An arginine on a loop of the target offers a binder three things at once: a positive charge, a long stalk to lean on, and a backbone available for hydrogen bonds. Helices carrying both charged and greasy side chains make up much of the remaining site. The target is an Fe-S metabolism associated domain-containing protein from Verrucomicrobiota, and the binder is an antibody Fv.

Target sequence: MPPALQELIDFFEHLPESERRDNLISMAETVDAHAPQPGQSYEVEEVRKDPECADTVGIFLQQDEGGRVRFAVTLGPRVQTLTRALAAILCRGLNGCTAAEILAISPDFIPRIVGAELVRLRSQTVYYVLQRMKQAAENAIVKA

Starting binder: VH: QVQLKESGPGLVAPSQSLSITCTVSGFSLTSYVINWVRQPPGKGLEWLGMISQRDYKAYNSALKSRLSISKDNSKSQVFLKMNSLHTDDTARYYCARRDDDNRTYWGQGTTLTVSS VL: DIQMTQSPASLSASVGETVTITCRASGNAYFAVAWYQQKQGKSPQLLVYYADDLADGVPSRFSGSGSGTQYSLKINSLQPEDFGSYYCQHIVLLISTFGGGTKLEIK

This is the structural model for those sequences.
């Protein structure tokens, strides 16, 4: 488990439900800090609207010379809090992983962050950003 | 036809417990979330909690210590329990099903009066 | 959790007038706002969902709008049957929150 992602898991996992919700809301409000930067080249750029989300989601992947990935995201104005929170969490938690490391991460951590019932009720939504980021990582490997 | 109907004791004394039953028809409780909402006389709507298809519950944080929601899928019934009643708990109590987007289904509600 | 502040608490207007009811969320609601009408003695009925989509069978004189933290319900050309109470609702992370309500009285 990447260290930054493990820190996020440890922070959320045992919060009382009301505190977990407040922190997910706060995390969602930080997602715009992960917007793609003007002039920055991204090896993978995929912007589309899928049924799993209320609006468009763009996934942008760049690698440094050591193959360390950094994600940027764009989120349409109707993208809901849960997806925004997961996008921010994943941008922070996967920063500096290789594409191969990203593909190897089991999604089993997601219930530990958002809680099991959000996973059960929003199953199409809670895995969506991770699935998009894994696809971007796979595409980066193929292009390399 | 989707229908929800609440039934409860009507009048209870303070400090006692409340149990209200929501009986549903026209759909399975294994496929939909049920919400509980109350409305004090002359006042607004207050969400109390929900029970999911697979028995997960979420509650209004201000009331959580006194609330319990459960269901019996085979009887098509959802139960709201509230302990340590106050006169402020006097309200009309509704159960409701909200589909994702453009539909809601509400019971007629049942009145609870908490009076000594 | 996100709080919903609805205004005005009460409103009187004449038939044919246009009225606007507003809700302010304590944080961005991302268009996940619904509006309900409740006539006296009846259960609430959905008017608008997802900020600006009309529910089935709702007259086009009703409209929703807004973004960010501010959302509104507008009733054009007020009719006598529009008398009643109106509530906004937001759902975030399974928790539902209603606004305080607006009682609309027709003069």

Every structure and outcome here is computed, not measured in an assay. Numbering runs sequentially along each chain, without an antibody numbering scheme. Each trial alters the parent, meaning the best design so far, and is compared with it.

Should we expect S to Y at heavy-chain position 52 to boost binding? No, a large decline is predicted. This CDR-H2 serine hydrogen-bonds to the target's E117 and sits against its L121. With tyrosine, no reliable complex emerges, perhaps because the ring needs more room than this spot allows.

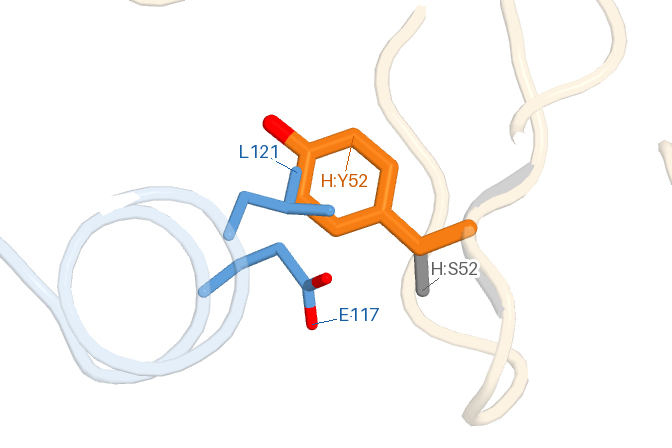
S to Y at heavy-chain position 52, overlaid on the parent's pose near target E117 and L121, with the old side chain gray, the new one orange and target residues blue. In every panel, a dashed line is a polar contact in that particular model; only those that persist from model to model count as bonds in the text.

After Y to W at light-chain position 30 and L to N at light-chain position 94, does the binder hold on more or less avidly? Much less, the prediction says. The CDR-L1 tyrosine rests on target T81 and R84 and hydrogen-bonds to Q80 through its backbone, while the CDR-L3 leucine meets target L118 and L121. The variant cannot be placed with confidence, and either the larger ring or the polar amide could be responsible.

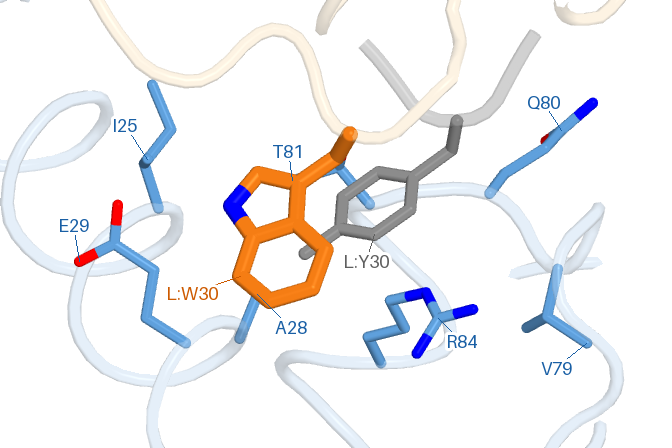
Y to W at light-chain position 30, with target Q80, T81 and R84.

Could L to Y at light-chain position 93 boost avidity? No, predicted binding drops sharply. This CDR-L3 leucine nestles among the target's R21, L24 and L82. Tyrosine leaves the pose uncertain, suggesting that a long, flat ring fits this largely nonpolar patch poorly.

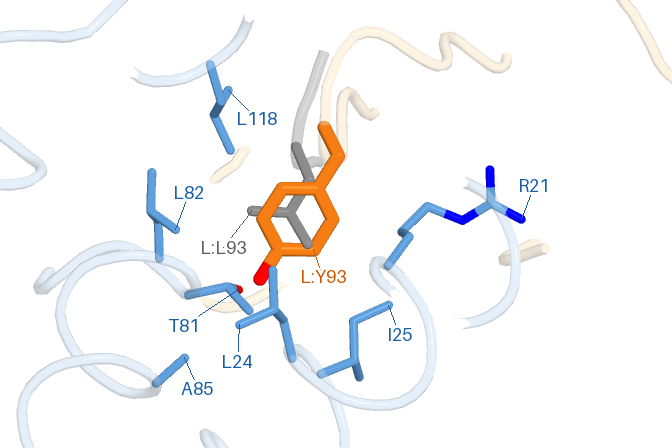
L to Y at light-chain position 93, with target R21, L24 and L82.

If you tried Y to R at heavy-chain position 56 with Y to L at light-chain position 30, what would you anticipate? The computed result is a steep decline. The CDR-H2 tyrosine hydrogen-bonds to target E17 and lies against E117, so arginine might seem a natural partner for those acids. Yet the light-chain ring on target T81 and R84 goes too, and no dependable pose remains. We cannot separate the two effects.

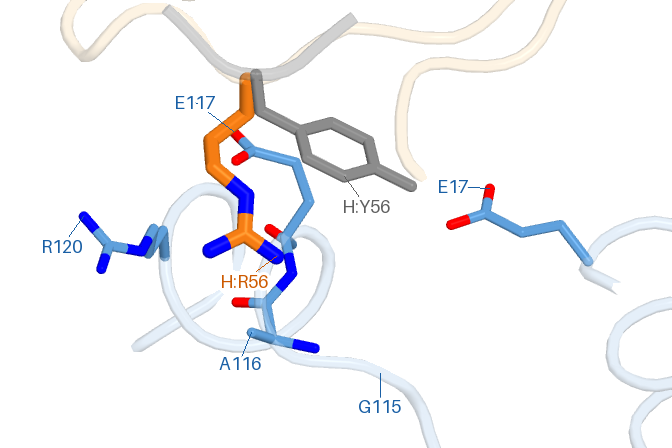
Y to R at heavy-chain position 56, overlaid on the parent's pose near target E17, E117 and R120.

Does I to Y at light-chain position 95 gain or lose affinity? It is predicted to lose affinity. The CDR-L3 isoleucine leans on target R21, and tyrosine keeps that contact while adding a hydrogen bond to it. Elsewhere, though, light-chain Y30 loses touch with target T81. The new bond may come at the price of a poorer fit nearby.

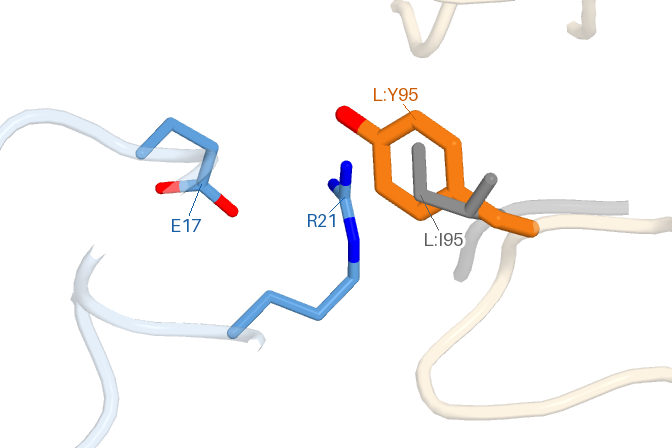
I to Y at light-chain position 95, with target E17 and R21.

Is complex formation favoured or disfavoured by F to E at light-chain position 31? Strongly disfavoured, by computation. The CDR-L1 phenylalanine lies against target P77 and R78, the loop arginine we began with. Glutamate could in principle pair with that charge, but no convincing complex forms. The ring's broad nonpolar face probably matters more.

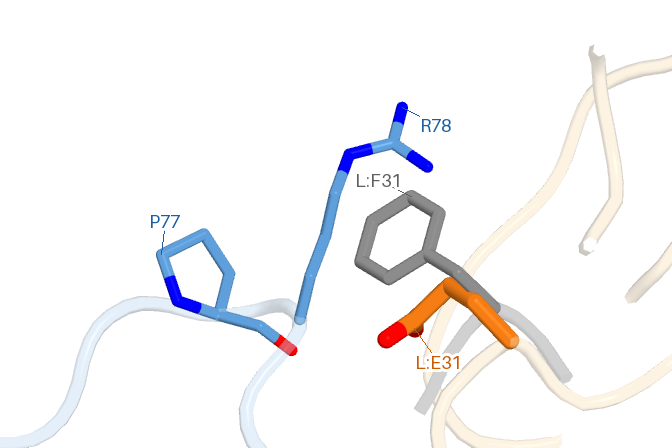
F to E at light-chain position 31, overlaid on the parent's pose near target P77 and R78.

Should we expect L to R at light-chain position 93 to help? No, expect binding to fall a long way, with the pose unresolved. Arginine would bring a long, charged side chain to the target's L24 and L82, and a like charge to its R21. Both shape and chemistry seem ill suited.

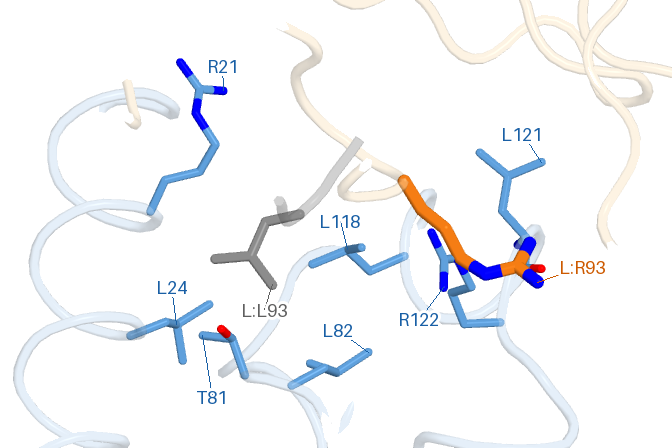
L to R at light-chain position 93, overlaid on the parent's pose near target R21, L24 and L82.

After A to N at light-chain position 29 and Y to H at light-chain position 50, is binding more or less avid? Far less, as modelled. The CDR-L1 alanine only grazes target Q80. The CDR-L2 tyrosine rests on target R78, makes hydrogen bonds with it involving the backbone of each, and also bonds to Q80. The variant has no trustworthy pose, but the tyrosine's many contacts do not prove that replacing it is the cause.

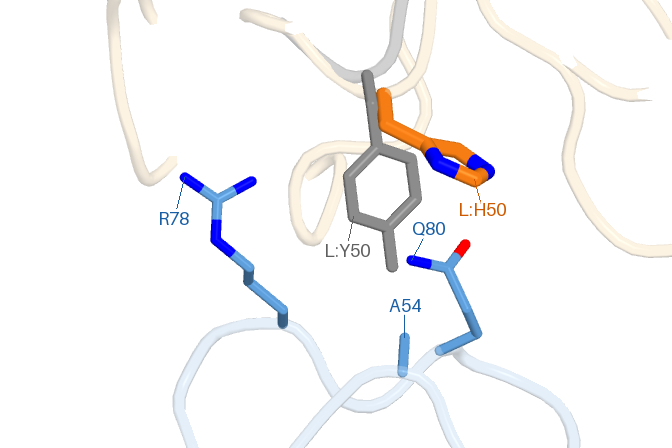
Y to H at light-chain position 50, with target A54, R78 and Q80.

Could L to Q at light-chain position 93 boost avidity? No, it is predicted to reduce binding greatly, and the binder's placement becomes doubtful. Glutamine is uncharged and near leucine in size, so the likely trouble is a polar amide against the target's L24 and L82.

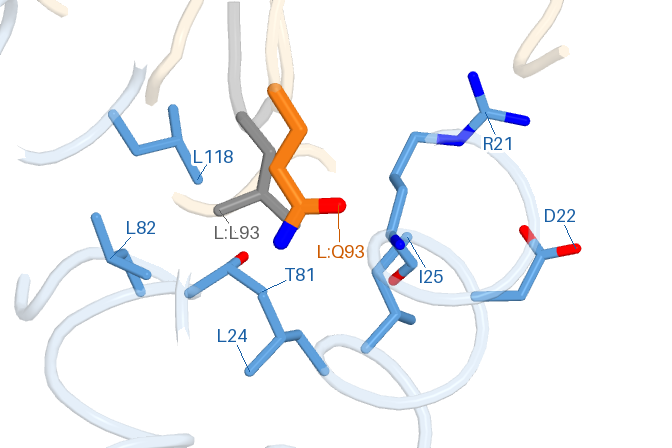
L to Q at light-chain position 93, with target R21, L24 and L82.

What would you anticipate from Y to Q at light-chain position 50? Essentially no change in predicted binding, so the parent stays. Glutamine keeps the hydrogen bond from its own backbone to target R78 but gives up tyrosine's other contacts, while light-chain L93 gains one with target T81. The ring appears dispensable, perhaps because the backbone bond does the useful work.

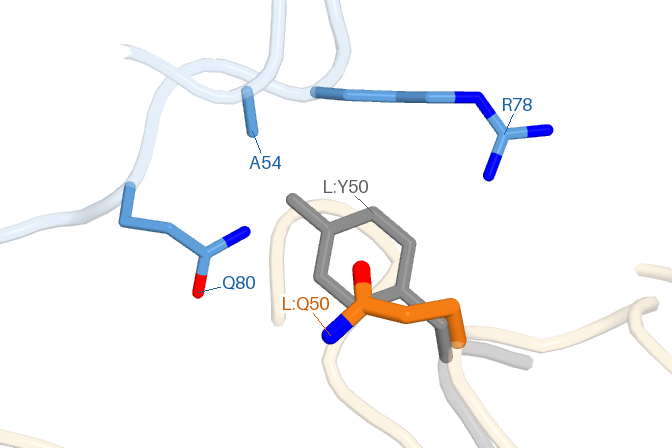
Y to Q at light-chain position 50, with target A54, R78 and Q80.

Does L to V at light-chain position 93 lose or gain affinity? The prediction is a heavy loss, with no settled pose. Valine is nonpolar but shorter and branched nearer the backbone, so it may not reach the target's R21, L24 and L82 as leucine does. Greasiness alone seems insufficient.

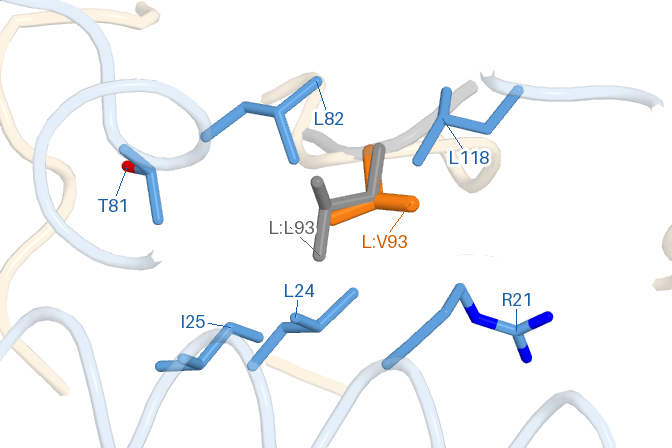
L to V at light-chain position 93, with target R21, L24 and L82.

Is the complex favoured by A to L at heavy-chain position 58 together with V to I at light-chain position 92? It is disfavoured in the prediction. In CDR-H2, alanine has no lasting target contact and leucine merely brushes target E17 and R21. In CDR-L3, isoleucine meets target I25 and T81 just as valine does. Meanwhile light-chain Y30 loses target T81, and light-chain L94 loses target L121. Added bulk from either substitution may nudge the binder out of place.

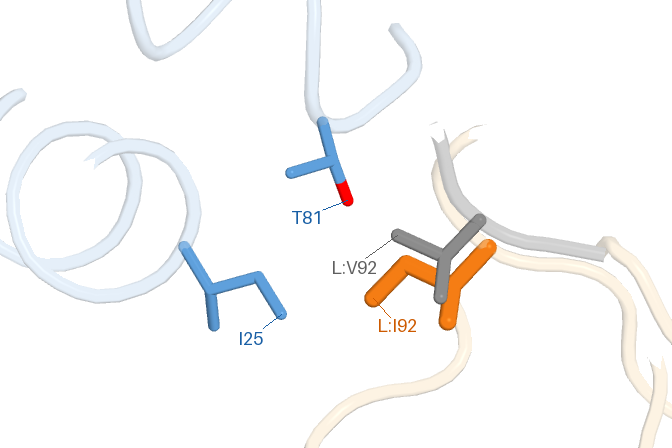
V to I at light-chain position 92, with target I25 and T81.

Should we expect a boost from D to F at light-chain position 52 with L to F at light-chain position 93? No, a large decline is expected, and the binding arrangement is unclear. The first substitution removes a CDR-L2 salt bridge to target R78, and the second puts a ring against target R21, L24 and L82. Earlier results cast suspicion on position 93, but this trial cannot apportion the loss.

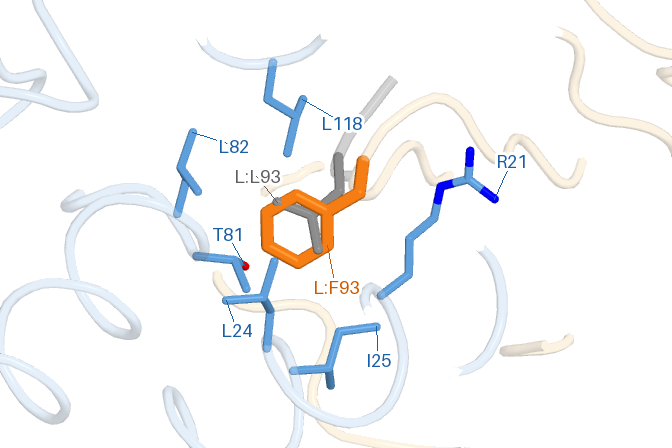
L to F at light-chain position 93, with target R21, L24 and L82.

After R to I at heavy-chain position 54 and R to F at heavy-chain position 98, does the binder bind more or less avidly? More avidly, by prediction, and this variant becomes the parent. The CDR-H2 arginine sits close to the target's R120, positive beside positive, whereas isoleucine settles against that residue. Position 98, in CDR-H3, makes no consistent target contact before or after. Relief of repulsion is a plausible explanation, though neither substitution is tested alone.

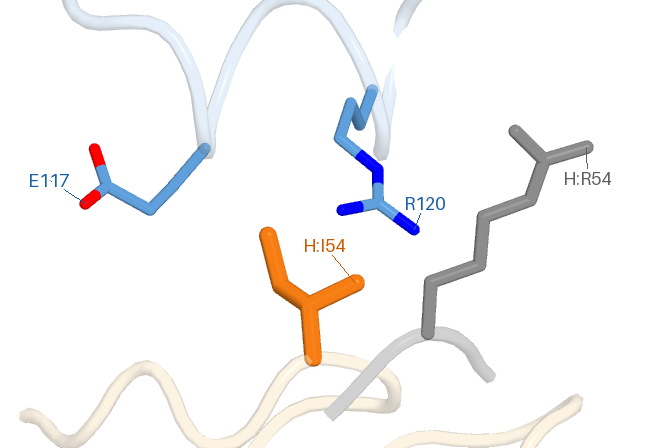
R to I at heavy-chain position 54, with target E117 and R120.

Could A to R at light-chain position 32 boost avidity? Yes, predicted binding improves, and this substitution also passes into the parent. The CDR-L1 alanine scarcely reaches target Q80. Arginine lies along it and hydrogen-bonds to the backbone of target R78, which apparently outweighs losing the backbone bond from light-chain Y30 to Q80. An arginine can evidently suit an arginine's neighbourhood when its partner is the backbone.

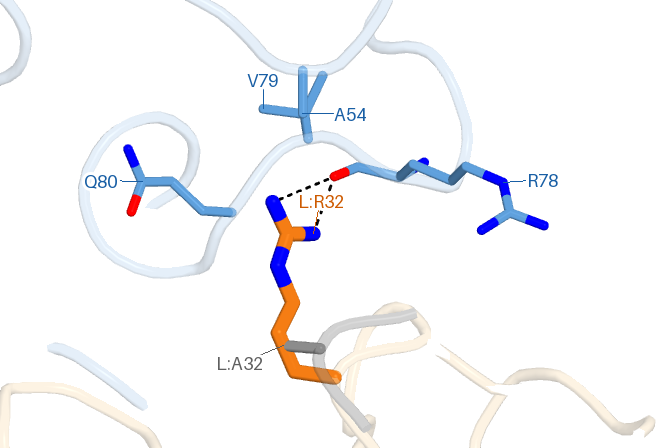
A to R at light-chain position 32, with target R78, V79 and Q80.

If you tried F to K at light-chain position 31, what would you anticipate? A severe decline in computed binding, without a credible pose. Lysine removes the ring from target P77 and R78 and brings a like charge near the latter. Since glutamate also fares badly here, the lost ring is the simpler explanation.

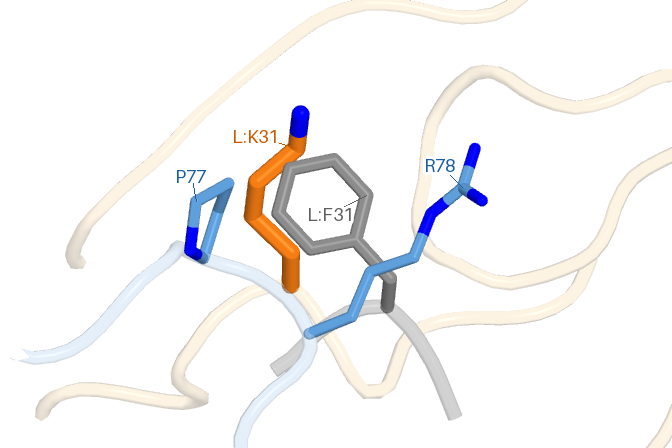
F to K at light-chain position 31, with target P77 and R78.

Does Y to H at light-chain position 30 gain or lose affinity? It loses predicted affinity, so the parent stands. Tyrosine touches target T81 and R84. Histidine keeps R84 and adds a hydrogen bond to it, but lets go of T81, and light-chain Y50 loses its backbone bond to target R78. The new bond seems not to repay those losses.

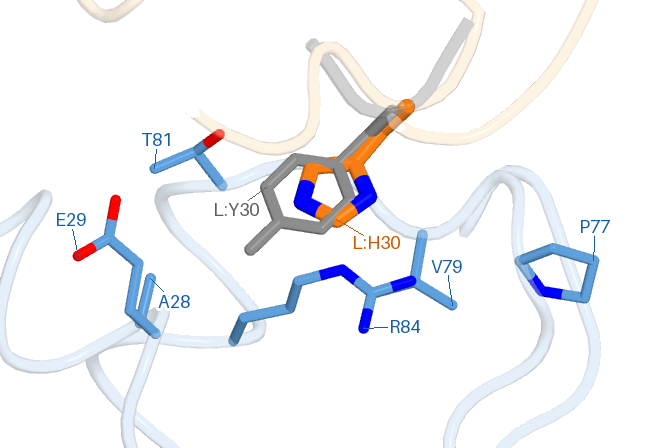
Y to H at light-chain position 30, with target T81 and R84.

The best design overall carries R to I at heavy-chain position 54, R to F at heavy-chain position 98, and A to R at light-chain position 32. It is predicted to bind far better than the start, with a confidently modelled interface.

Final binder: VH: QVQLKESGPGLVAPSQSLSITCTVSGFSLTSYVINWVRQPPGKGLEWLGMISQIDYKAYNSALKSRLSISKDNSKSQVFLKMNSLHTDDTARYYCARFDDDNRTYWGQGTTLTVSS VL: DIQMTQSPASLSASVGETVTITCRASGNAYFRVAWYQQKQGKSPQLLVYYADDLADGVPSRFSGSGSGTQYSLKINSLQPEDFGSYYCQHIVLLISTFGGGTKLEIK

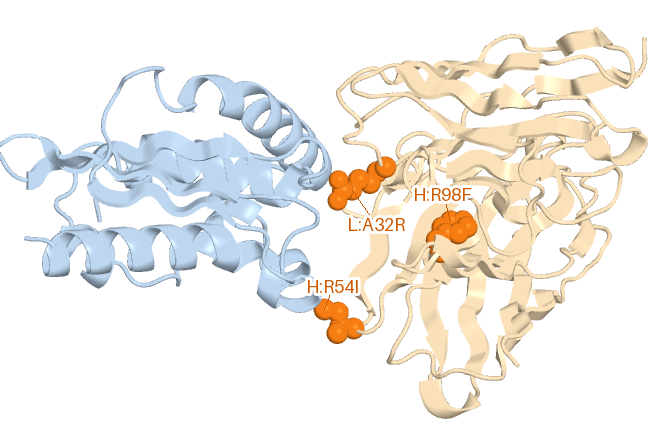
The whole final complex, with the target pale blue, the binder pale orange and the side chains that differ from the start as orange spheres.

So what does this target want? On its helices, the predictions favour closely fitted nonpolar side chains, above all light-chain L93 against target R21, L24 and L82, flanked by light-chain V92, L94 and I95. Light-chain Y30 suits target T81 and R84. Along the target's loop, they favour the ring of light-chain F31 on P77 and R78, and the reach of light-chain R32 to Q80 and the R78 backbone. Light-chain D52 keeps its salt bridge to target R78, while light-chain position 50 accepts tyrosine or glutamine.

Near target E117, R120 and L121, the favoured design has a small heavy-chain S52, an uncharged heavy-chain I54 and an aromatic heavy-chain Y56, though the last two, like heavy-chain F98, are never tested in isolation. The predictions argue against reshaping light-chain position 93, putting either charge at light-chain position 31, placing a large ring at heavy-chain position 52, or gaining a hydrogen bond at the expense of existing packing.